# Nanobody substitutions against a phage ABA sandwich domain

The target is a bacterial Phage ABA sandwich domain-containing protein.

Target sequence: MTNTPYSVWIEAEQWEQLWNEDDDNTGVVVRFEGGSEWMATFFTYQNIFSMAKKNEETGECLRGSYFWASEMILVRKVTRIDIEVVIKNLLADGTFESVFKLCED

Starting nanobody, numbered sequentially along the chain: EVQLVESGGGVVQPGGSLRLSCAASGFTFRRYAMEWVRQAPGKGPEWVSSISFFGVIKLYADSVKGRFTISRDNSKNTLYLQMNSLRPEDTALYYCARGTGKRFYDGEGSFDYSSQGTLVTVSS

Computed backbone of the complex, before any changes:
Amino acid sequence: MTNTPYSVWIEAEQWEQLWNEDDDNTGVVVRFEGGSEWMATFFTYQNIFSMAKKNEETGECLRGSYFWASEMILVRKVTRIDIEVVIKNLLADGTFESVFKLCED
Amino acid sequence: EVQLVESGGGVVQPGGSLRLSCAASGFTFRRYAMEWVRQAPGKGPEWVSSISFFGVIKLYADSVKGRFTISRDNSKNTLYLQMNSLRPEDTALYYCARGTGKRFYDGEGSFDYSSQGTLVTVSS
């Protein structure tokens, strides 16, 4: 049982407009009591194709021939509940520190 | 105190390239979306590009799509704009701005702090 409290900060929740839970991405920061912060970016599976198509237009990533970001986590839907369930699972199975990156101050 | 200081402006011939930099201090840079805005002589401000705080989502005005690339380095608190294939109509004062949390999918920026600007002149 975890007794180390943490909070979850989600980039998309800072915006006035709702994000698309089926086709979007967002940065996520997990902050533990004690002050450490860990970050990753959550993408829906659909959003990978949307990003590749955008890159085809902009020329980025060889015009969408590949897609890459640091600390990626892919989900079916990108809601707060979906994100929190993933975080809880990664903490429980001991892989959290392999997936999230520690923010250096 | 929030500070945004840009550099990299100058005079360049049509078809040339410039890279603008924007150094940020006084706030947690990785927690904010960032933007580039330009203002041509005698015109109002024009949104150019926005980038999400982790740098994954990038948006561009139609007038610069395919020619300009926005990026950021959160470890250096620095925002960049790579401008290629410059045209005389790209001549403007370019400034960086800190986003206010409005989602930028609708193609318009919203910001609370901006730099003073760096002049980019594209002429032969």
């Amino acid at each position: 049982m975890t007794n180390t409290p943490y909070s979850v900060w989600i980039e998309a929740e800072q915006w006035e407009q709702l994000w698309n839970e089926d086709d979007d991405n967002t940065g996520v920061v997990v902050r533990f009591e004690g002050g450490s912060e860990w970050m990753a970016t959550f993408f829906t599976y659909q959003n990978i194709f949307s990003m590749a198509k955008k890159n085809e237009e902009t020329g980025e990533c060889l015009r969408g021939s590949y897609f890459w970001a640091s600390e990626m986590i892919l989900v079916r839907k990108v809601t707060r509940i979906d994100i929190e369930v993933v975080i809880k699972n990664l903490l429980a199975d001991g892989t959290f520190e392999s997936v999230f990156k520690l923010c250096e101050d | 105190e929030v500070q945004l200081v840009e550099s990299g402006g100058g005079v360049v011939q049509p078809g040339g390239s410039l890279r603008l930099s924007c150094a940020a201090s006084g706030f947690t840079f990785r927690r904010y979306a960032m933007e580039w805005v330009r203002q041509a002589p005698g015109k109002g401000p024009e949104w150019v590009s926005s980038i999400s705080f982790f740098g994954v989502i990038k948006l561009y005005a139609d007038s610069v799509k395919g020619r300009f690339t926005i990026s950021r380095d959160n470890s250096k608190n620095t925002l960049y704009l790579q401008m290629n294939s410059l045209r005389p109509e790209d001549t403007a004062l370019y400034y960086c701005a800190r986003g206010t949390g409005k989602r930028f999918y609708d193609g318009e920026g919203s910001f609370d702090y901006s730099s003073q600007g760096t002049l980019v002149t594209v002429s032969s």

All structures and binding outcomes here are computed predictions, not measurements.

1. Y105R scores far above the starting design and becomes the baseline, the best design so far. In the binder's long third loop, tyrosine touches and hydrogen-bonds to target D24. Arginine forms a salt bridge with that aspartate and lies against target W15 and Q17. Its positive tip and long stem probably suit this pairing of an acid and an aromatic ring.

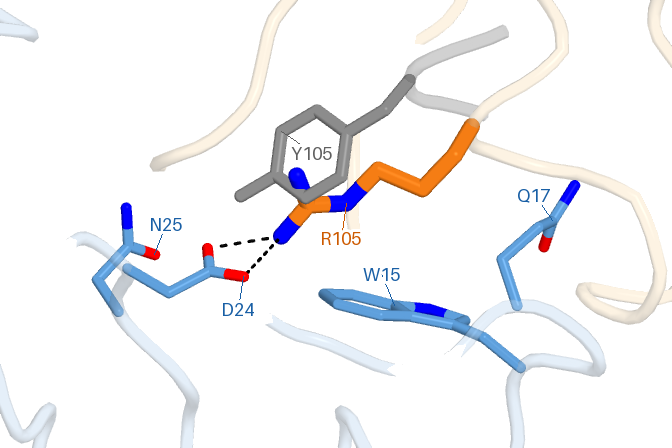
Y105R near target W15, Q17 and D24, with the old side chain gray, the new one orange and target residues blue. These views use one predicted model apiece and draw its polar contacts as dashes; only those that persist from model to model count as bonds in the text.

2. G101Q, in the same loop, is predicted to be harmful. Glutamine, like glycine, only grazes target Q14 and W15, while binder R105 loses its packing against target Q17. The added side chain may disturb the loop without offering anything in return.

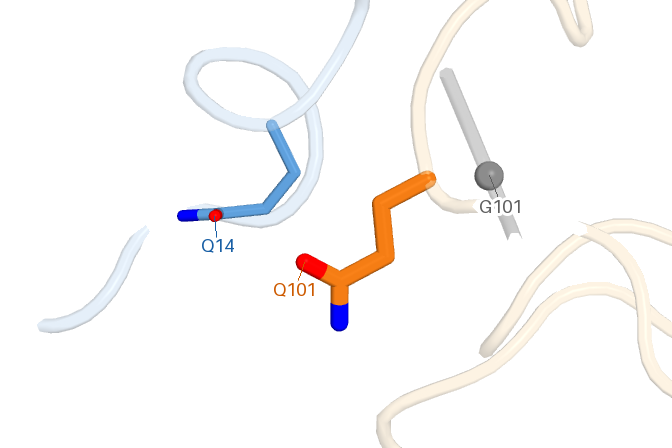
G101Q beside target Q14.

3. S52K/V56A/K102R scores far below the baseline. Beforehand, CDR2 residue S52 brushes target E11, V56 rests on target F43, and third-loop K102 pairs its backbone with that of target E16. The mutant cannot be placed reliably on the target, so there are no new contacts to interpret, and no single substitution can be blamed.

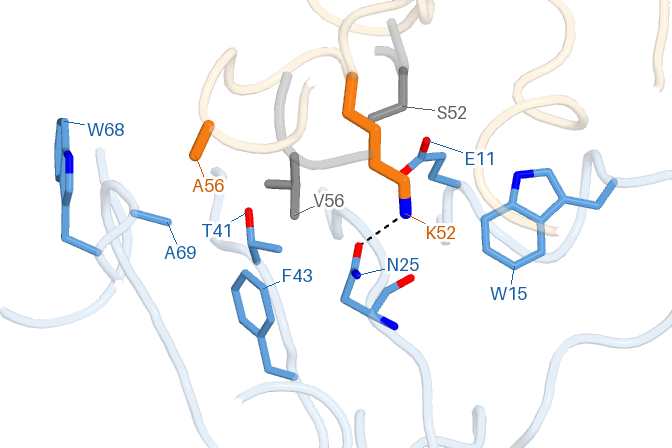
V56A and S52K among target E11, W15, T41 and F43.

4. V56T/R105Y/D106Y has a large negative predicted effect. T56 gains a hydrogen bond to target N25, but the tyrosines give up the salt bridge to target D24 and the hydrogen bond to target Q17, leaving only packing. Binder K102 also loses its backbone pairing. Undoing the first substitution plausibly contributes, although the other two may matter as well.

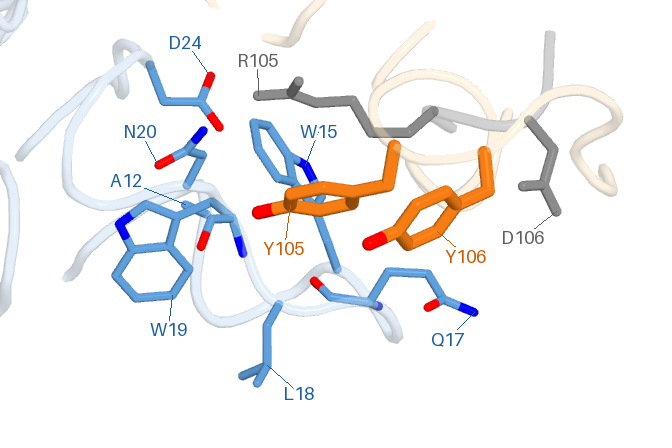
R105Y and D106Y with target W15, Q17, W19 and D24.

5. F54R, in CDR2, is expected to be a much weaker binder. Phenylalanine covers target G27 and M39. Arginine still touches M39 and adds hydrogen bonds to target T41 and S70 and a salt bridge to target E71, while binder D106 loses its bond to target Q17. The new polar contacts apparently cannot replace a flat, nonpolar ring on this patch.

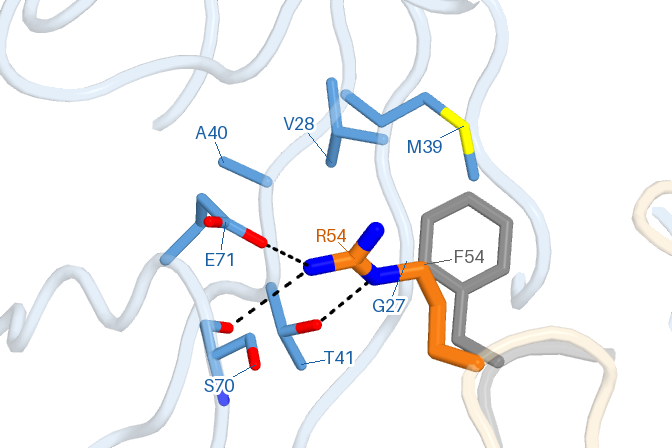
F54R with target G27, M39, T41, S70 and E71.

6. R105K scores far below the baseline despite keeping the charge. Lysine holds none of arginine's contacts with target W15, Q17 and D24, and binder K102, F104 and D106 lose contacts too. Arginine's flat guanidinium group, able both to stack and to donate hydrogen bonds, may anchor the loop in a way that neither lysine nor tyrosine matches.

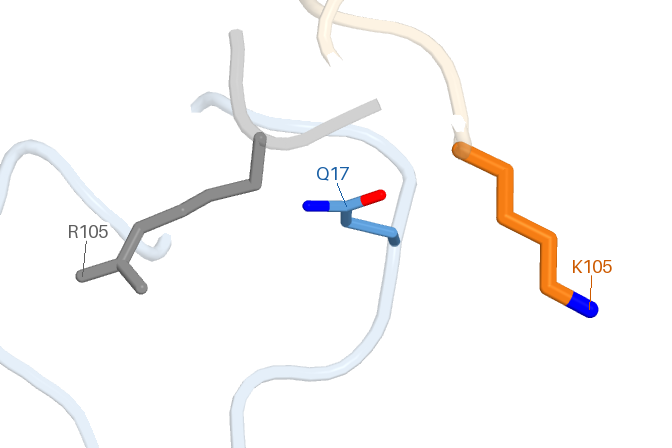
R105K near target Q17, with the previous binder superimposed on the new pose.

7. F53G is predicted to be helpful and joins Y105R in the baseline. This CDR2 position stops packing against target W9, E11 and Q14 but keeps its backbone hydrogen bond to E11. Binder S52 now meets target W15, and binder F54 gains packing and a backbone hydrogen bond with target E11. Removing the ring seems to let its neighbors settle closer.

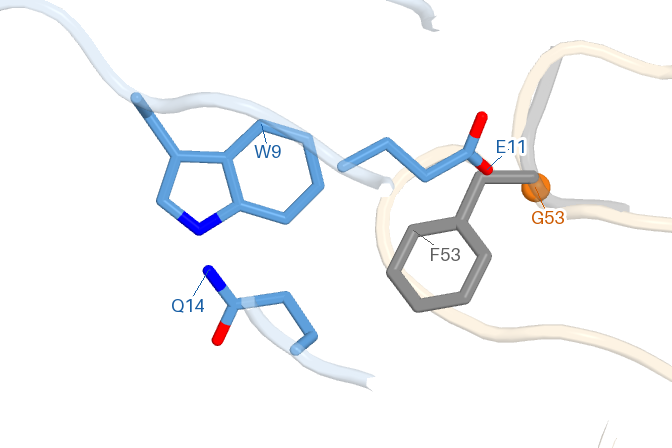
F53G beside target W9, E11 and Q14.

8. I57N scores about level with the baseline and is not kept. In CDR2, isoleucine leans on target W15 and N25, whereas asparagine hydrogen-bonds to N25. Binder R103 also picks up target W15 and a salt bridge to target D24. The gains and the lost packing appear to balance.

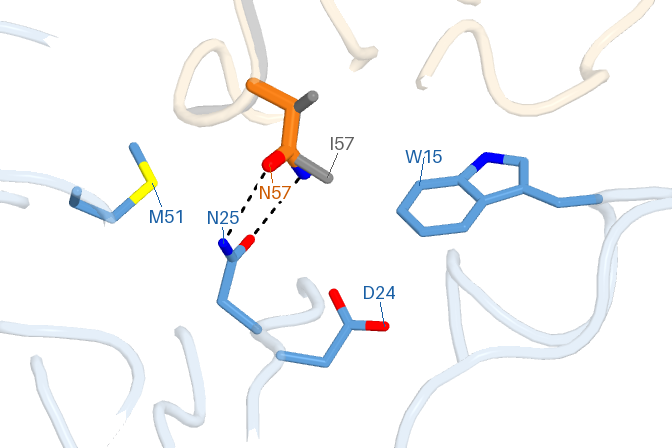
I57N near target W15, D24 and N25.

9. For F54T, the predicted effect is strongly negative. Phenylalanine spans target E11, G27, V29 and M39, while threonine reaches only M39 and loses the backbone bond to E11. Together with F54R, this suggests that these target strands call for a large hydrophobic side chain.

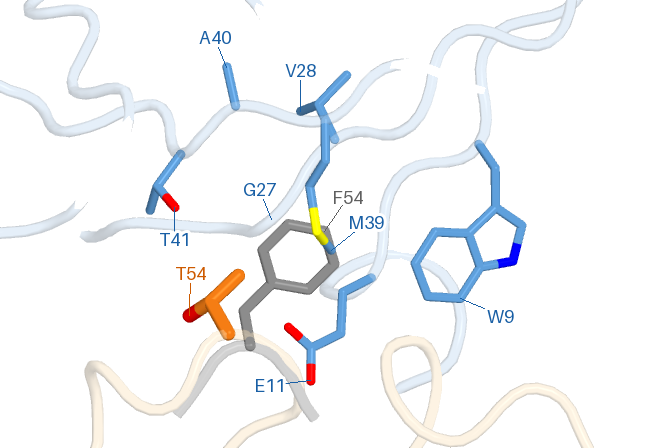
F54T with target E11, G27 and M39.

10. R30K/I57Q/K58W scores far below the baseline. There, CDR1 residue R30 forms a salt bridge with target E37, CDR2 residue K58 forms another with target E60, and binder I57 touches target W15 and N25. The mutant has no dependable modelled position. Tryptophan cannot keep a salt bridge, but its share of the loss is unknown.

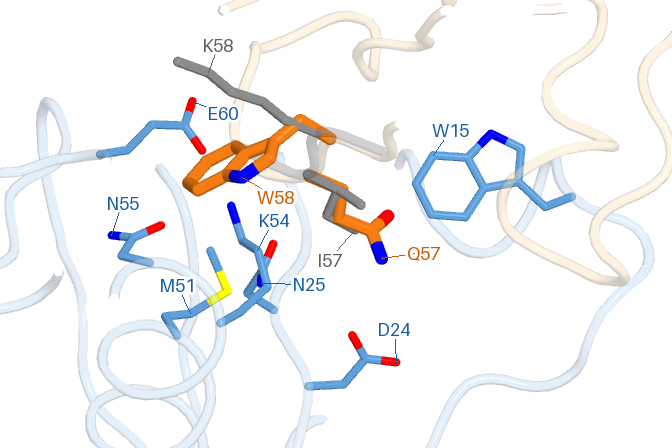
I57Q and K58W near target W15, N25 and E60, with the mutant overlaid on the earlier design's pose.

11. A33V/I57N/R103K is expected to be a stronger binder, and all three substitutions enter the baseline. In CDR1, V33 reaches target W15, where alanine has no lasting contact. N57 again hydrogen-bonds to target N25, while K103 loses arginine's backbone bond to target Q17. Binder K58 gains a backbone bond to target K54, and binder D106 packs against target Q17. Since I57N alone is neutral, the valine contact is a plausible contributor, but nothing isolates it.

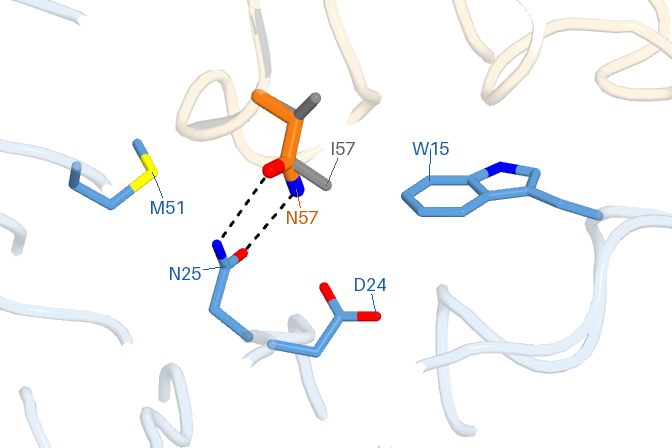
I57N with target W15, D24, N25 and M51.

12. G53K is predicted to be very harmful. Lysine keeps the backbone bond to target E11 and touches target W9, but binder R31 loses W9 and comes near the like-charged target R31. Binder V33 and S52 both lose target W15. As with phenylalanine, a bulky side chain here seems to make its own contacts at its neighbors' expense.

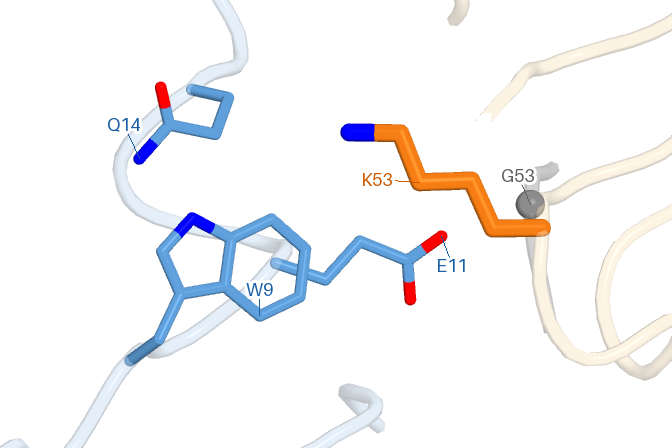
G53K beside target W9, E11 and Q14.

13. R31N/S52I/N57H scores far below the baseline. In CDR1, N31 still touches target W9 but forfeits the salt bridge to target E37. I52 adds contact with target E11, and H57 with target W15 and D24, while binder V33, K58 and R105 each lose an interaction. Lost charge pairing, crowding around target W15, or both could be responsible.

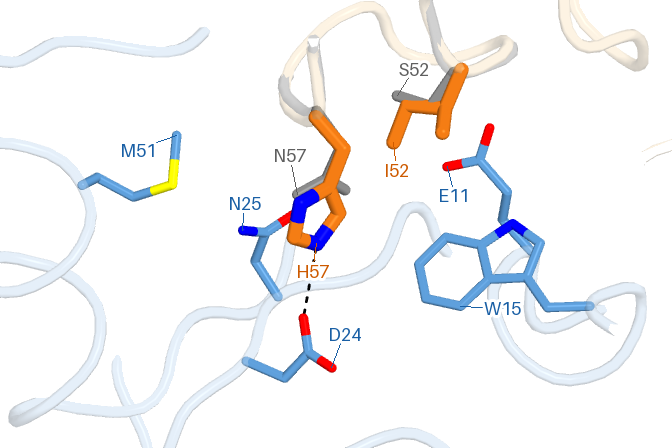
N57H and S52I among target E11, W15, D24 and N25.

14. V56I is predicted to be harmless but no better, so valine stays. Isoleucine keeps the contact with target F43 and extends to target T41 and A69, while binder K58 loses its backbone bond to target K54. The site appears to accept either branched hydrophobic residue.

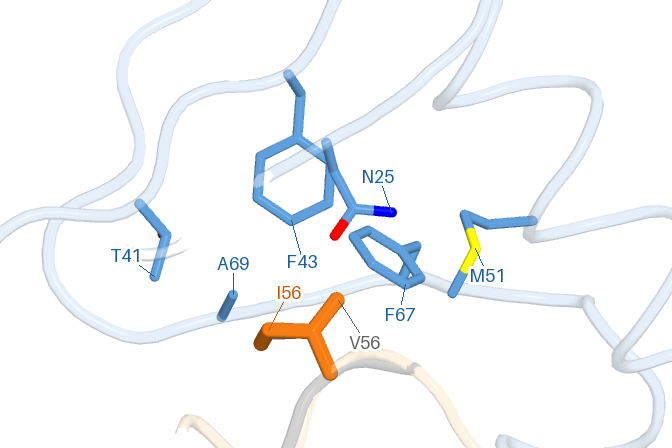
V56I near target T41, F43 and A69.

15. V33P/G53H/F104R has a negative predicted effect. P33 and R104 both preserve contact with target W15, R104 adds a salt bridge to target D24, and H53 packs against target W9, E11 and W15. However, binder F54, R105 and D106 each give up an interaction. Bulk at position 53 would fit the earlier pattern, though the three effects cannot be separated.

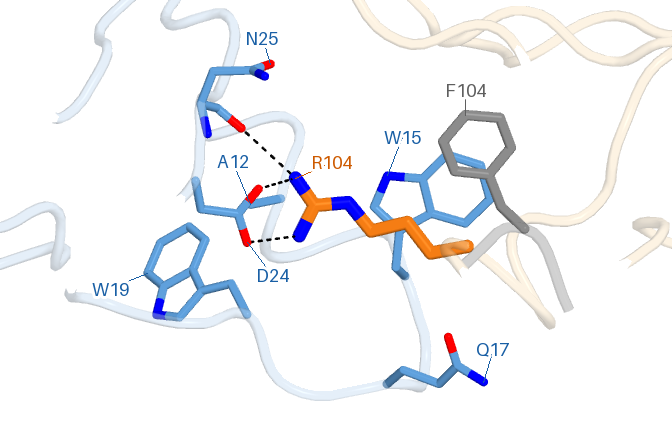
F104R with target W15, Q17 and D24.

16. G101N leaves the prediction essentially unchanged, and glycine stays. Glycine only skims target W15 and E16, whereas asparagine rests against W15. Binder K58 loses its backbone bond to target K54. The contacts do not clearly explain why asparagine is tolerated when glutamine, on an earlier baseline, is not.

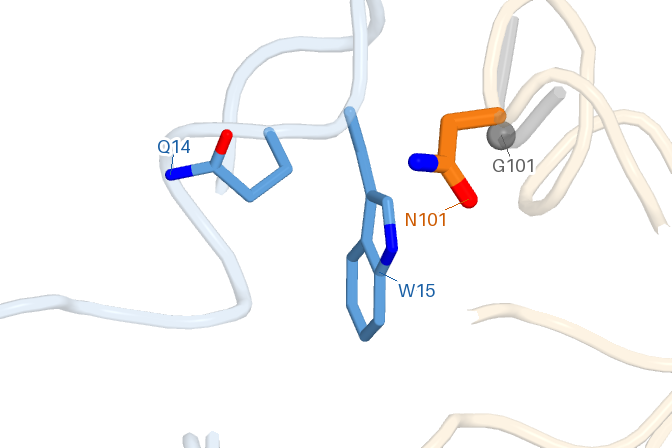
G101N beside target Q14 and W15.

17. S52E is expected to be a weaker binder. Glutamate retains serine's contact with target W15 but puts a negative charge near target E11, and binder F54, F104 and R105 lose some packing. Repulsion and added size may both contribute.

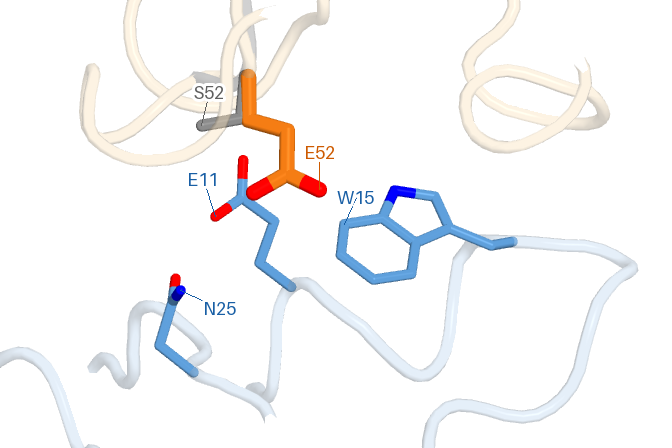
S52E near target E11, W15 and N25.

18. S52Y scores below the baseline. Tyrosine stays against target W15 and adds a hydrogen bond to target Q17, but binder V33 loses W15 and binder F54 no longer packs against target E11. Because tyrosine is uncharged, limited space is the likelier common explanation at position 52.

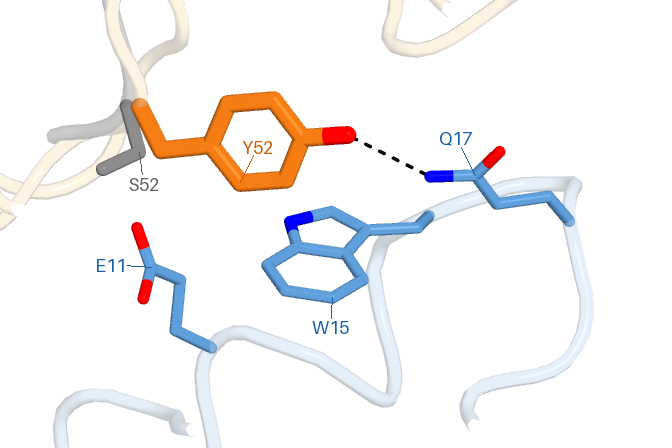
S52Y near target E11, W15 and Q17.

The best design overall carries A33V/F53G/I57N/R103K/Y105R. It scores far above the start, and its interface is predicted with confidence.

Final sequence: EVQLVESGGGVVQPGGSLRLSCAASGFTFRRYVMEWVRQAPGKGPEWVSSISGFGVNKLYADSVKGRFTISRDNSKNTLYLQMNSLRPEDTALYYCARGTGKKFRDGEGSFDYSSQGTLVTVSS

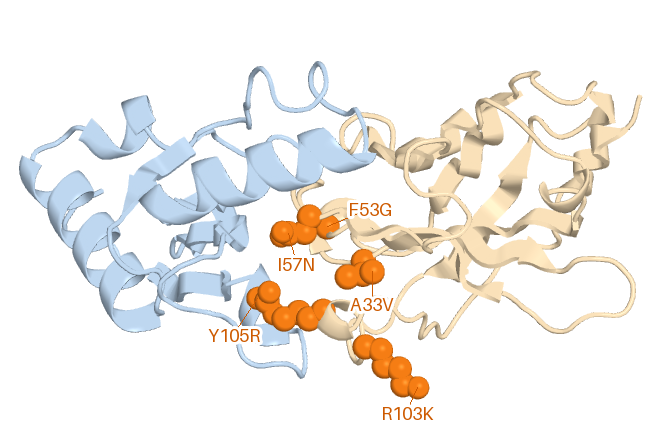
The final complex, with the target pale blue, the binder pale orange and side chains that differ from the start as orange spheres.

Against this target, the predictions most clearly favor two binder side chains. Arginine at 105 pairs with target D24 while lying against target W15, Q17 and W19, and phenylalanine at 54 covers target G27, V29 and M39. They also favor small residues at 52 and 53, serine and glycine, which seem to let the CDR2 backbone approach target E11.

Around this core, the favored design sets binder V33 and F104 against target W15. Position 56 accepts valine or isoleucine against target F43, and position 57 accepts isoleucine or asparagine beside target N25. The salt bridges from binder R31 to target E37 and from binder K58 to target E60 look worth keeping, as does the hydrogen bond from binder D106 to target Q17, although these residues are only changed in combination.

The predictions disfavor bulk at 52 or 53, arginine or threonine at 54, glutamine at 101, and lysine or tyrosine at 105. A substitution that gains contacts of its own can still score lower when its neighbors lose theirs.